# A minibinder against molybdopterin adenylyltransferase, residue by residue

The starting design was a 91-residue minibinder that laid one of its strands along a strand of its target, molybdopterin adenylyltransferase, and rested the neighbouring sheet face on a target loop and helix.

Target sequence: MRTAVLTISTSLAAGQGDDASGPLLAQLATDAGCTVELAEVVTDATAAIAARLRDLVADDFAVILTTGGTGFTPDDHTPEATRAIIERDAPGIAEALRAEGLKHKPHAMLTRGVAGLAGRTLIVNFPGSPKALNETFGVLAAVLPHAVGSLRQDHGRRSTGH

Starting binder: MTVRKRDFRDDERVVVTALHWQDDELVGLRFAMTAAEARDVDRIKREVAAELGVPPSEVLPPSFRKEDPDGPVEPREYVRVGPDLTSRRRR

Here is the predicted structure of the unmutated complex.
Amino acid sequence: MRTAVLTISTSLAAGQGDDASGPLLAQLATDAGCTVELAEVVTDATAAIAARLRDLVADDFAVILTTGGTGFTPDDHTPEATRAIIERDAPGIAEALRAEGLKHKPHAMLTRGVAGLAGRTLIVNFPGSPKALNETFGVLAAVLPHAVGSLRQDHGRRSTGH
Amino acid sequence: MTVRKRDFRDDERVVVTALHWQDDELVGLRFAMTAAEARDVDRIKREVAAELGVPPSEVLPPSFRKEDPDGPVEPREYVRVGPDLTSRRRR
């Protein structure tokens, strides 16, 4: 499963600090059977996020994972950018991630993260904190191969009757 | 193909953050290189691993950002990133 990881942070994009969430999310995805081909930092600007998502969808990535920009601050735009790209919602994924986060802290309900399908690509928003990634990723990992397999029908051609 | 040609000219610079687990912390290196150089992720992992004294398989997939062409050249630095991650790294 060709996978991209995007860290959404204007401060990190400007060189203010170092990205731990991107590498961690890439590790978690790799352990779940993803082939992480890129991990990069993108600014919070809605247009920048949407343009990058659109480019990766056009490049036939199976999975795009984002971290950051899902809260209530005025600069948090990741869900809006993601919705601009999504053709079909996958609300059960976002609900399961929030439910898992709620086992740890009630503030987990404050994430505005979404999940959805764009062509042959699954896009999933995660919170920005490394702690939240460790706490919630396992929910997605459990279903990720099946979800991508269904979305792409990548079991090979069935012309042989297998 | 982590730093695509359609997104970056060959001579455009990117900042690389390459980390591995040391105990319960993520630590590693931050440095700049050209986009052309950054496309060889396996080489990045091997070179970072050699400098840190770890196997290349311990280096996580690197993260990239554009370097400000008008800013100072990003120095090569040893870094510790994020708060202490208290969850076990079972995977």
């Amino acid at each position: 499963m060709r996978t991209a990881v995007l860290t959404i942070s204007t401060s990190l994009a400007a060189g203010q600090g170092d990205d731990a969430s991107g590498p961690l999310l890439a590790q978690l995805a790799t352990d779940a059977g993803c082939t992480v081909e890129l991990a990069e930092v993108v600014t919070d600007a809605t247009a920048a996020i949407a343009a990058r998502l659109r480019d990766l969808v056009a490049d036939d990535f199976a999975v795009i994972l984002t971290t950051g920009g899902t809260g209530f601050t005025p600069d948090d735009h990741t869900p809006e950018a993601t919705r601009a790209i999504i053709e079909r919602d996958a609300p059960g994924i976002a609900e399961a991630l929030r439910a898992e986060g709620l086992k740890h802290k009630p503030h987990a309900m404050l994430t505005r993260g979404v999940a959805g399908l764009a062509g042959r690509t699954l896009i999933v928003n995660f919170p920005g904190s490394p702690k939240a990634l460790n706490e919630t990723f396992g929910v997605l990992a459990a279903v990720l191969p099946h979800a991508v397999g269904s979305l792409r029908q990548d079991h090979g051609r069935r012309s042989t009757g297998h | 193909m982590t730093v695509r040609k359609r997104d970056f000219r060959d001579d455009e610079r990117v900042v690389v953050t390459a980390l591995h687990w040391q105990d319960d912390e993520l630590v590693g290196l931050r440095f700049a290189m050209t986009a052309a150089e950054a496309r060889d992720v396996d080489r990045i992992k091997r070179e970072v691993a050699a400098e840190l004294g770890v196997p290349p398989s311990e280096v996580l997939p690197p993260s990239f950002r554009k370097e400000d062409p008008d800013g100072p050249v990003e120095p090569r630095e040893y870094v510790r990133v994020g708060p202490d991650l208290t969850s076990r790294r079972r995977r």

The backbone of binder F64 hydrogen-bonded to target A39 and V41, with binder S63 and R65 gripping the target on either side. Binder L60 and P61 leaned on the target helix carrying P23, A26 and Q27, while the binder's sheet covered target D18 and A20.

All structures here were computed, and each effect on binding reflects a prediction model's assessment of the interface, with nothing measured. Each round altered the best design so far, called the reference, and was compared with it.

## The pairing strand and its surroundings

Round 1 made R65T, for a large predicted loss. At the end of the pairing strand, the arginine had lain against target A13, G15 and V41 and hydrogen-bonded to the backbone of target L12. Threonine was probably too short to span that surface, and the variant could not be placed reliably on the target.

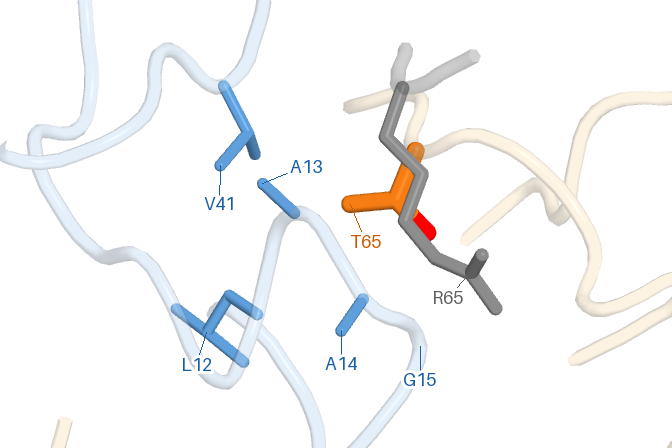
R65T beside target L12, A13, G15 and V41, with the old side chain gray, the new one orange and target residues blue. Only one of the repeated predictions is pictured each time, with dashes for its possible hydrogen bonds; the text follows the consensus of the predictions, so the two can differ.

Round 2, D7E+F64W, was expected to give a weaker binder. Binder D7, in a loop, had formed a salt bridge with target R52, and F64 had supplied the backbone pairing. Both substitutions kept their chemical class while adding size, but with no dependable bound structure, neither could be singled out.

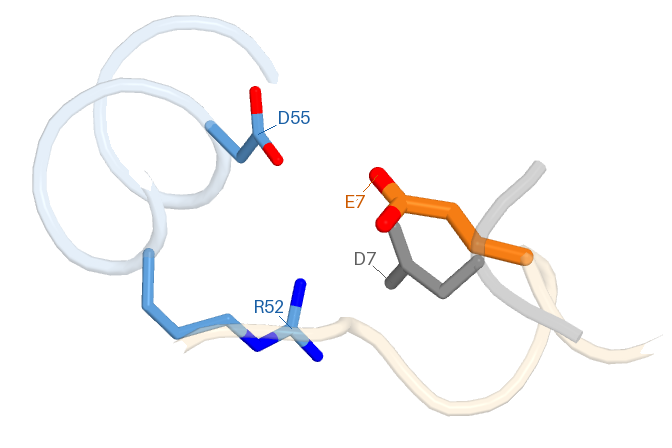
D7E near target R52 and D55, with the variant laid onto the earlier pose.

With L60H+F64R in round 3, predicted affinity decreased sharply. Binder L60 had rested on target P23 and Q27, a contact that a polar histidine ring may suit poorly. F64 had bonded through backbone atoms, which arginine also has. The binding mode became uncertain, and this round could not separate the two effects.

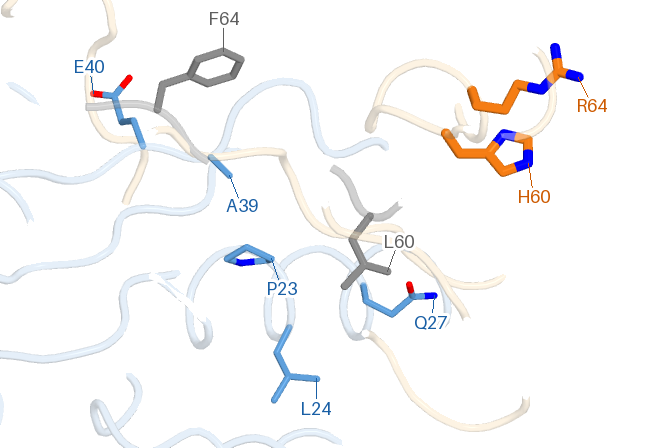
L60H+F64R overlaid on the earlier pose, near target P23, Q27, A39 and E40.

## The sheet face and the centre of the interface

Round 4 tried L19F+R30E and brought a large predicted loss, with no clear binding position. Binder L19 had touched target A20, and binder R30 had formed a salt bridge with target D18. Setting a glutamate opposite that aspartate was a plausible cause, although the bulkier phenylalanine may also have contributed.

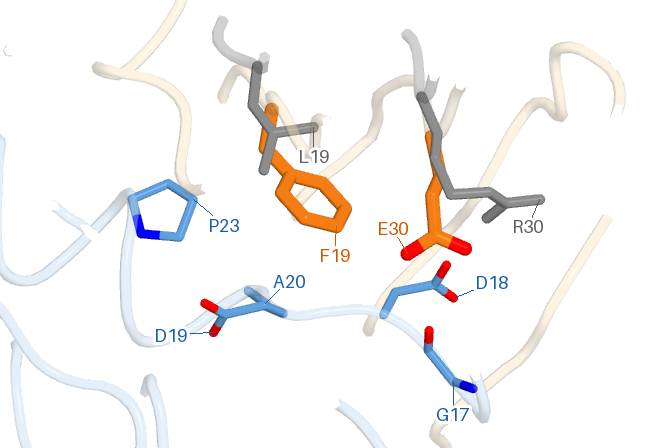
L19F+R30E with target D18, D19, A20 and P23.

P62V, in round 5, decreased predicted affinity. This binder proline, just before the pairing strand, had only grazed target A39, so its contacts did not explain the result or the variant's uncertain placement. Proline restricts the backbone and may have helped shape the entry to the strand.

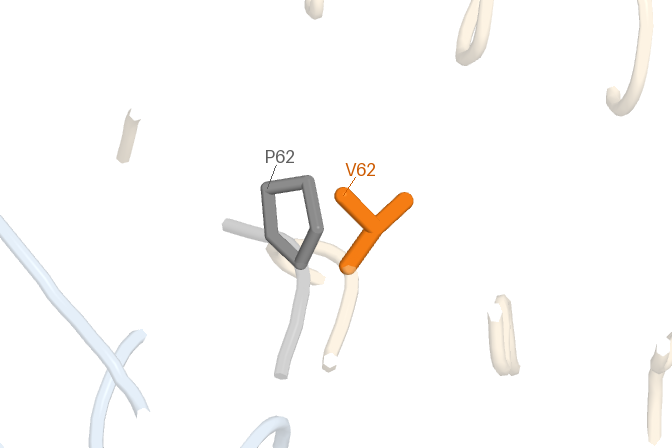
P62V, with no target residue close enough to be drawn.

The round 6 variant, L19A, was expected to be a much weaker binder. Leucine had reached from the binder's first strand to target A20, whereas the alanine version found no convincing fit. Because A20 has only a methyl group, the binder may need to supply most of the nonpolar bulk here.

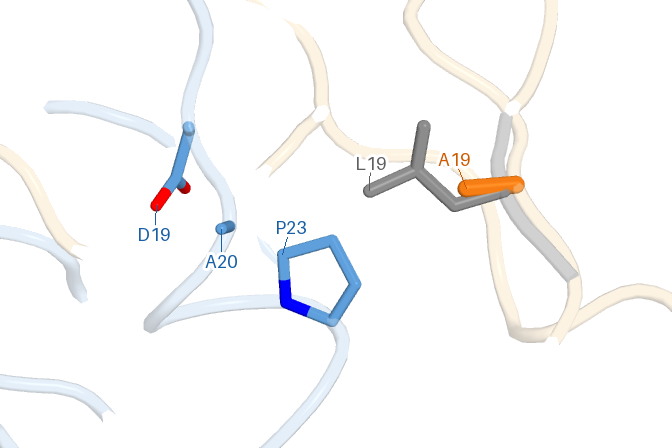
L19A superimposed on the earlier pose, beside target D19, A20 and P23.

Round 7 introduced V81Y, and predicted affinity fell steeply. The valine, on the binder's fifth strand, had fitted against target D18 and A20. No trustworthy complex emerged with tyrosine, whose large ring may have held the sheet away from the target.

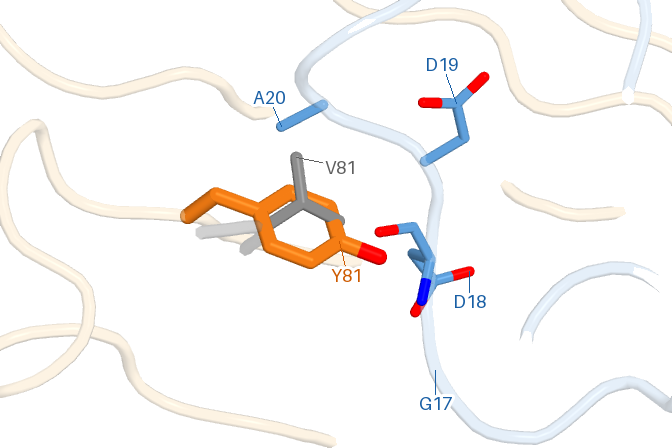
V81Y laid onto the earlier pose, near target D18, D19 and A20.

In round 8, S63E gave a predicted loss. The binder's serine had hydrogen-bonded to target D19 and nestled against target P23. Glutamate would put a longer, negatively charged group beside that aspartate, a likely mismatch, though the modelled complex was too uncertain to show it. The starting design remained the reference.

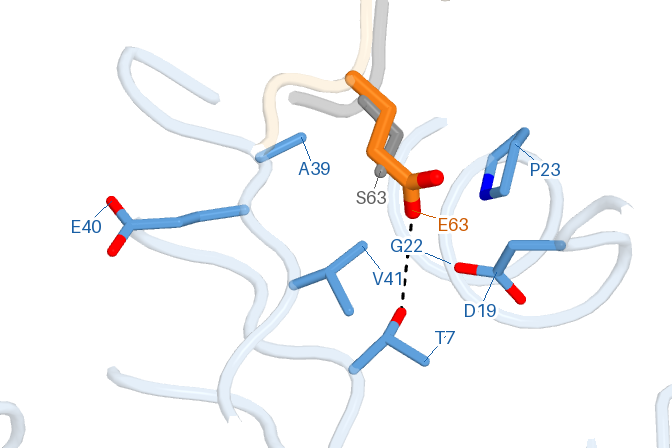
S63E among target D19, G22, P23, A39 and V41.

## The binder's N-terminal loop

Round 9 made K5R, for a large predicted gain. Neither lysine nor arginine kept a steady contact with the target from this loop position, and both carry a positive charge, so the contacts offered no explanation. K5R was carried forward in the new reference.

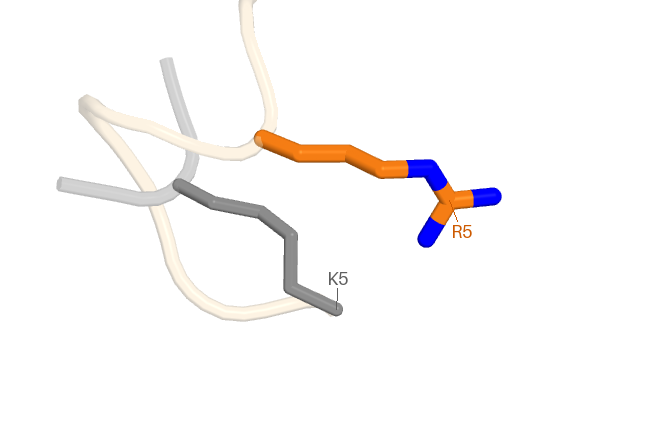
K5R, with no target residue near enough to appear.

Adding F8H+A32P in round 10 was expected to give a stronger binder. Binder F8 had only brushed target E40, H8 made no lasting contact, and position 32, in the third strand, made none before or after. The binder shifted, bringing its S63 against target A39 and renewing the contacts of its R65 with target G15 and its V79 with target D18.

Meanwhile, binder T2 let go of target E37 and L38, and binder R4 moved away from the like-charged target R2. The gain may have come from this repositioning, but neither substitution could be credited alone. Both joined the reference.

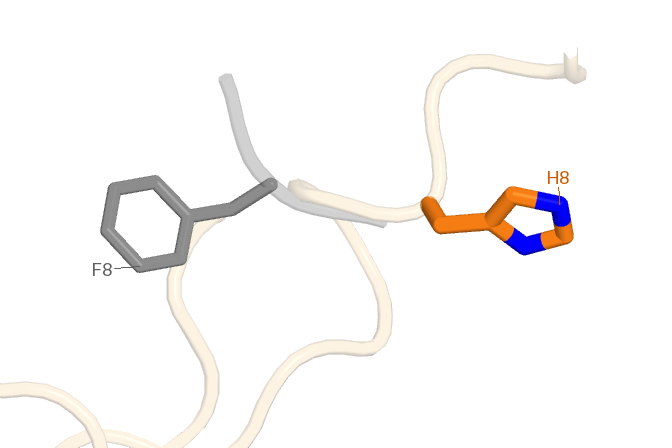
F8H, with the old binder laid onto the new pose and no target residue close enough to draw.

## The helix-facing loop and nearby strands

Round 11 tested L60V, and predicted affinity decreased greatly. Valine still met target P23 and Q27, but the binder moved: its P61 picked up target V36, and its S63 lost its packing against target D19. The shorter, β-branched side chain may have reached the helix only at a cost to the fit nearby.

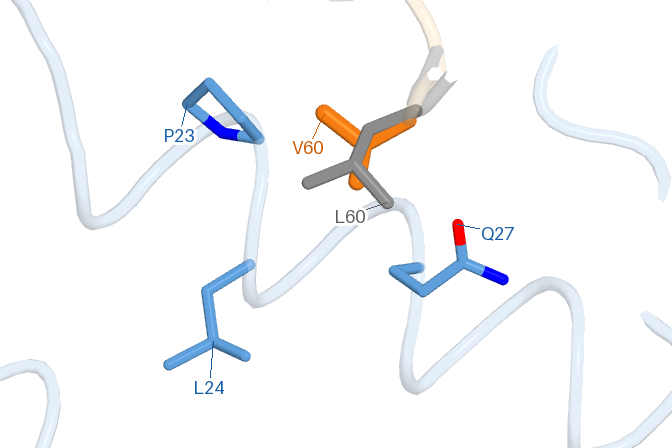
L60V against target P23, L24 and Q27.

R65K followed in round 12, with a large predicted loss. In the reference, the arginine lay across target A13, G15 and V41, whereas lysine kept only V41 in a shifted pose. Positive charge was evidently not enough. Together with the threonine result, this suggested that arginine's length and broad, flat guanidinium group mattered.

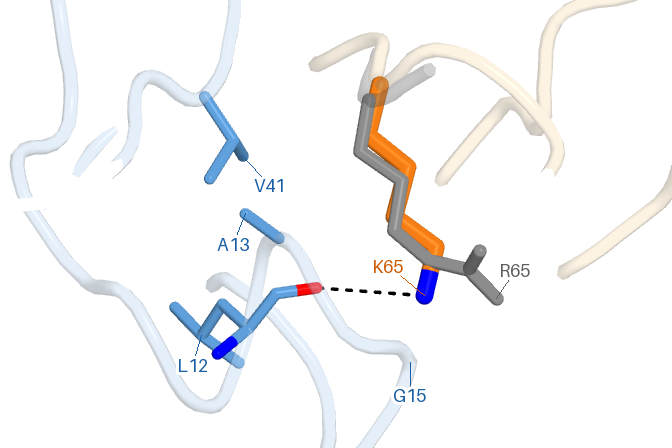
R65K beside target L12, A13, G15 and V41.

Round 13 combined L19E+L60M into what was expected to be a far weaker binder. By then binder L19 only skimmed target D19, A20 and P23, while binder L60 still sat on target P23 and Q27. Glutamate may have been repelled by D19, or flexible methionine may have fitted less snugly. The variant had no reliable placement, and the cause stayed unresolved.

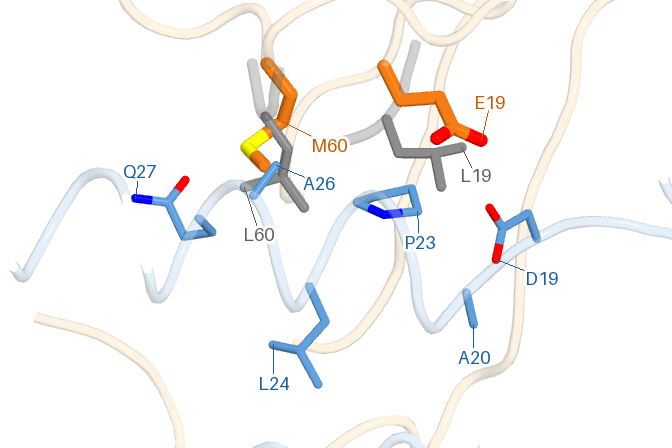
L19E+L60M with target D19, A20, P23 and Q27.

In round 14, P61F increased predicted affinity. Proline had touched target A26 and Q27. Phenylalanine gave up Q27, kept A26 and stretched across to target V36, E37, L38 and A39, so its ring probably helped by filling the space between the target's helix and strand.

The pose adjusted too. Binder H8 now hydrogen-bonded to and rested against target E40, and binder T17 hydrogen-bonded to target D18, while binder S63 left target A39. P61F became part of the reference.

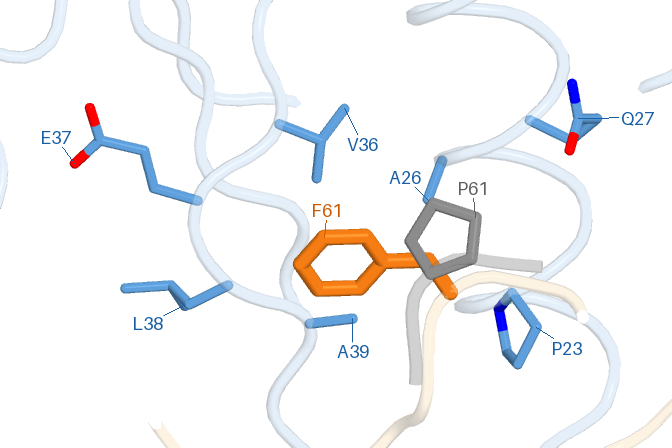
P61F among target A26, Q27, V36, E37, L38 and A39.

## The rim and the target's edge strand

L85F, in round 15, left predicted affinity about the same. From a binder helix near the C-terminus, leucine had touched target P130, and phenylalanine reached target A20 as well. The added contact brought no clear benefit, so the reference kept its leucine.

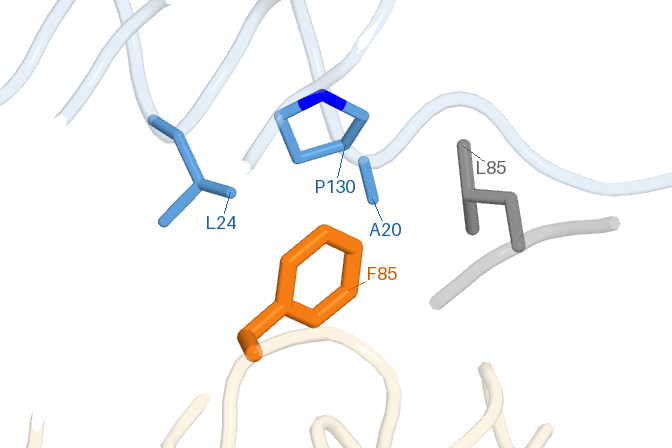
L85F near target A20, L24 and P130, with the old binder laid onto the new pose.

Round 16 tried F61I, which produced a large predicted loss. Phenylalanine had linked target A26 to the stretch from V36 to A39, but the isoleucine variant had no well-defined binding mode. Hydrophobicity alone seemed insufficient, perhaps because isoleucine offers neither the aromatic ring's reach nor the original proline's backbone restraint.

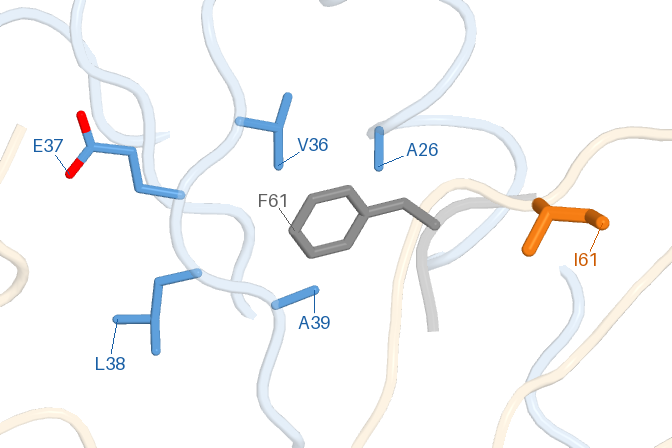
F61I beside target A26, V36, E37, L38 and A39.

With F64R alone in round 17, predicted affinity was essentially unchanged. Arginine kept the backbone hydrogen bonds to target A39 and V41 and the packing against target E40, with which it also formed a salt bridge. It lost the packing on A39, however, and came near the positive target R52. Binder H8 also released E40, and binder V81 left target A20.

These changes may have cancelled out, and F64 was retained. The result pointed to L60H as the likelier problem in round 3, although the reference had changed since then.

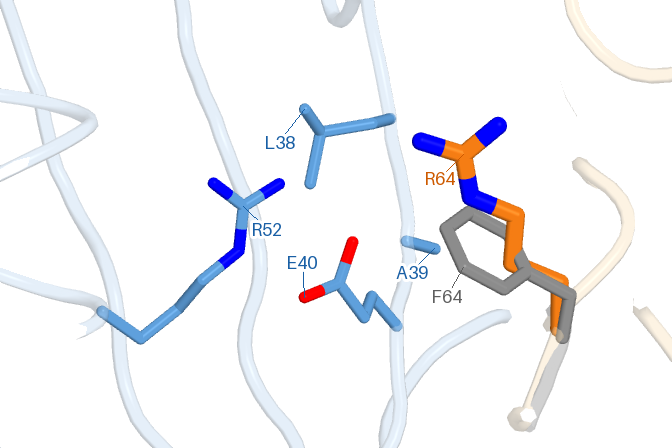
F64R with target L38, A39, E40 and R52.

## The interface as a whole

The best design was the one from round 14, carrying K5R+F8H+A32P+P61F. It was expected to be a much stronger binder than the starting design, and its interface was predicted with confidence.

Final binder: MTVRRRDHRDDERVVVTALHWQDDELVGLRFPMTAAEARDVDRIKREVAAELGVPPSEVLFPSFRKEDPDGPVEPREYVRVGPDLTSRRRR

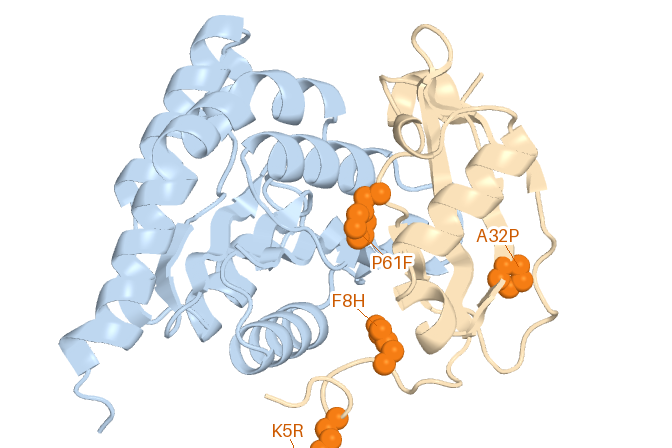
The final complex, with the target pale blue, the binder pale orange and side chains that differ from the start as orange spheres.

The predictions favored a binder that paired its backbone with target A39 and V41 and packed closely on both sides. Binder position 64 made that pairing with either phenylalanine or arginine. Its neighbours were more selective: arginine at 65 to span target A13, G15 and V41, a small hydrogen-bonding serine at 63 facing target D19, and proline at 62. Leucine at 60 suited target P23 and Q27, and phenylalanine at 61 bridged the target's helix and strand.

On the binder's sheet, the favored arrangement kept leucine at 19 and a compact valine at 81 near target A20. Binder R30 and T17 engaged target D18, and binder H8 engaged target E40, though none of these was tested alone. Binder position 85 accepted leucine or phenylalanine against target P130, and arginine at 5 was strongly preferred to lysine for reasons the contacts did not reveal.

The predictions argued against shortening binder residues 19, 60 or 65, placing isoleucine at 61, or putting a bulky ring at 81. They also disfavored every variant that set a new acidic side chain near target D18 and D19, with S63E the only one tested in isolation.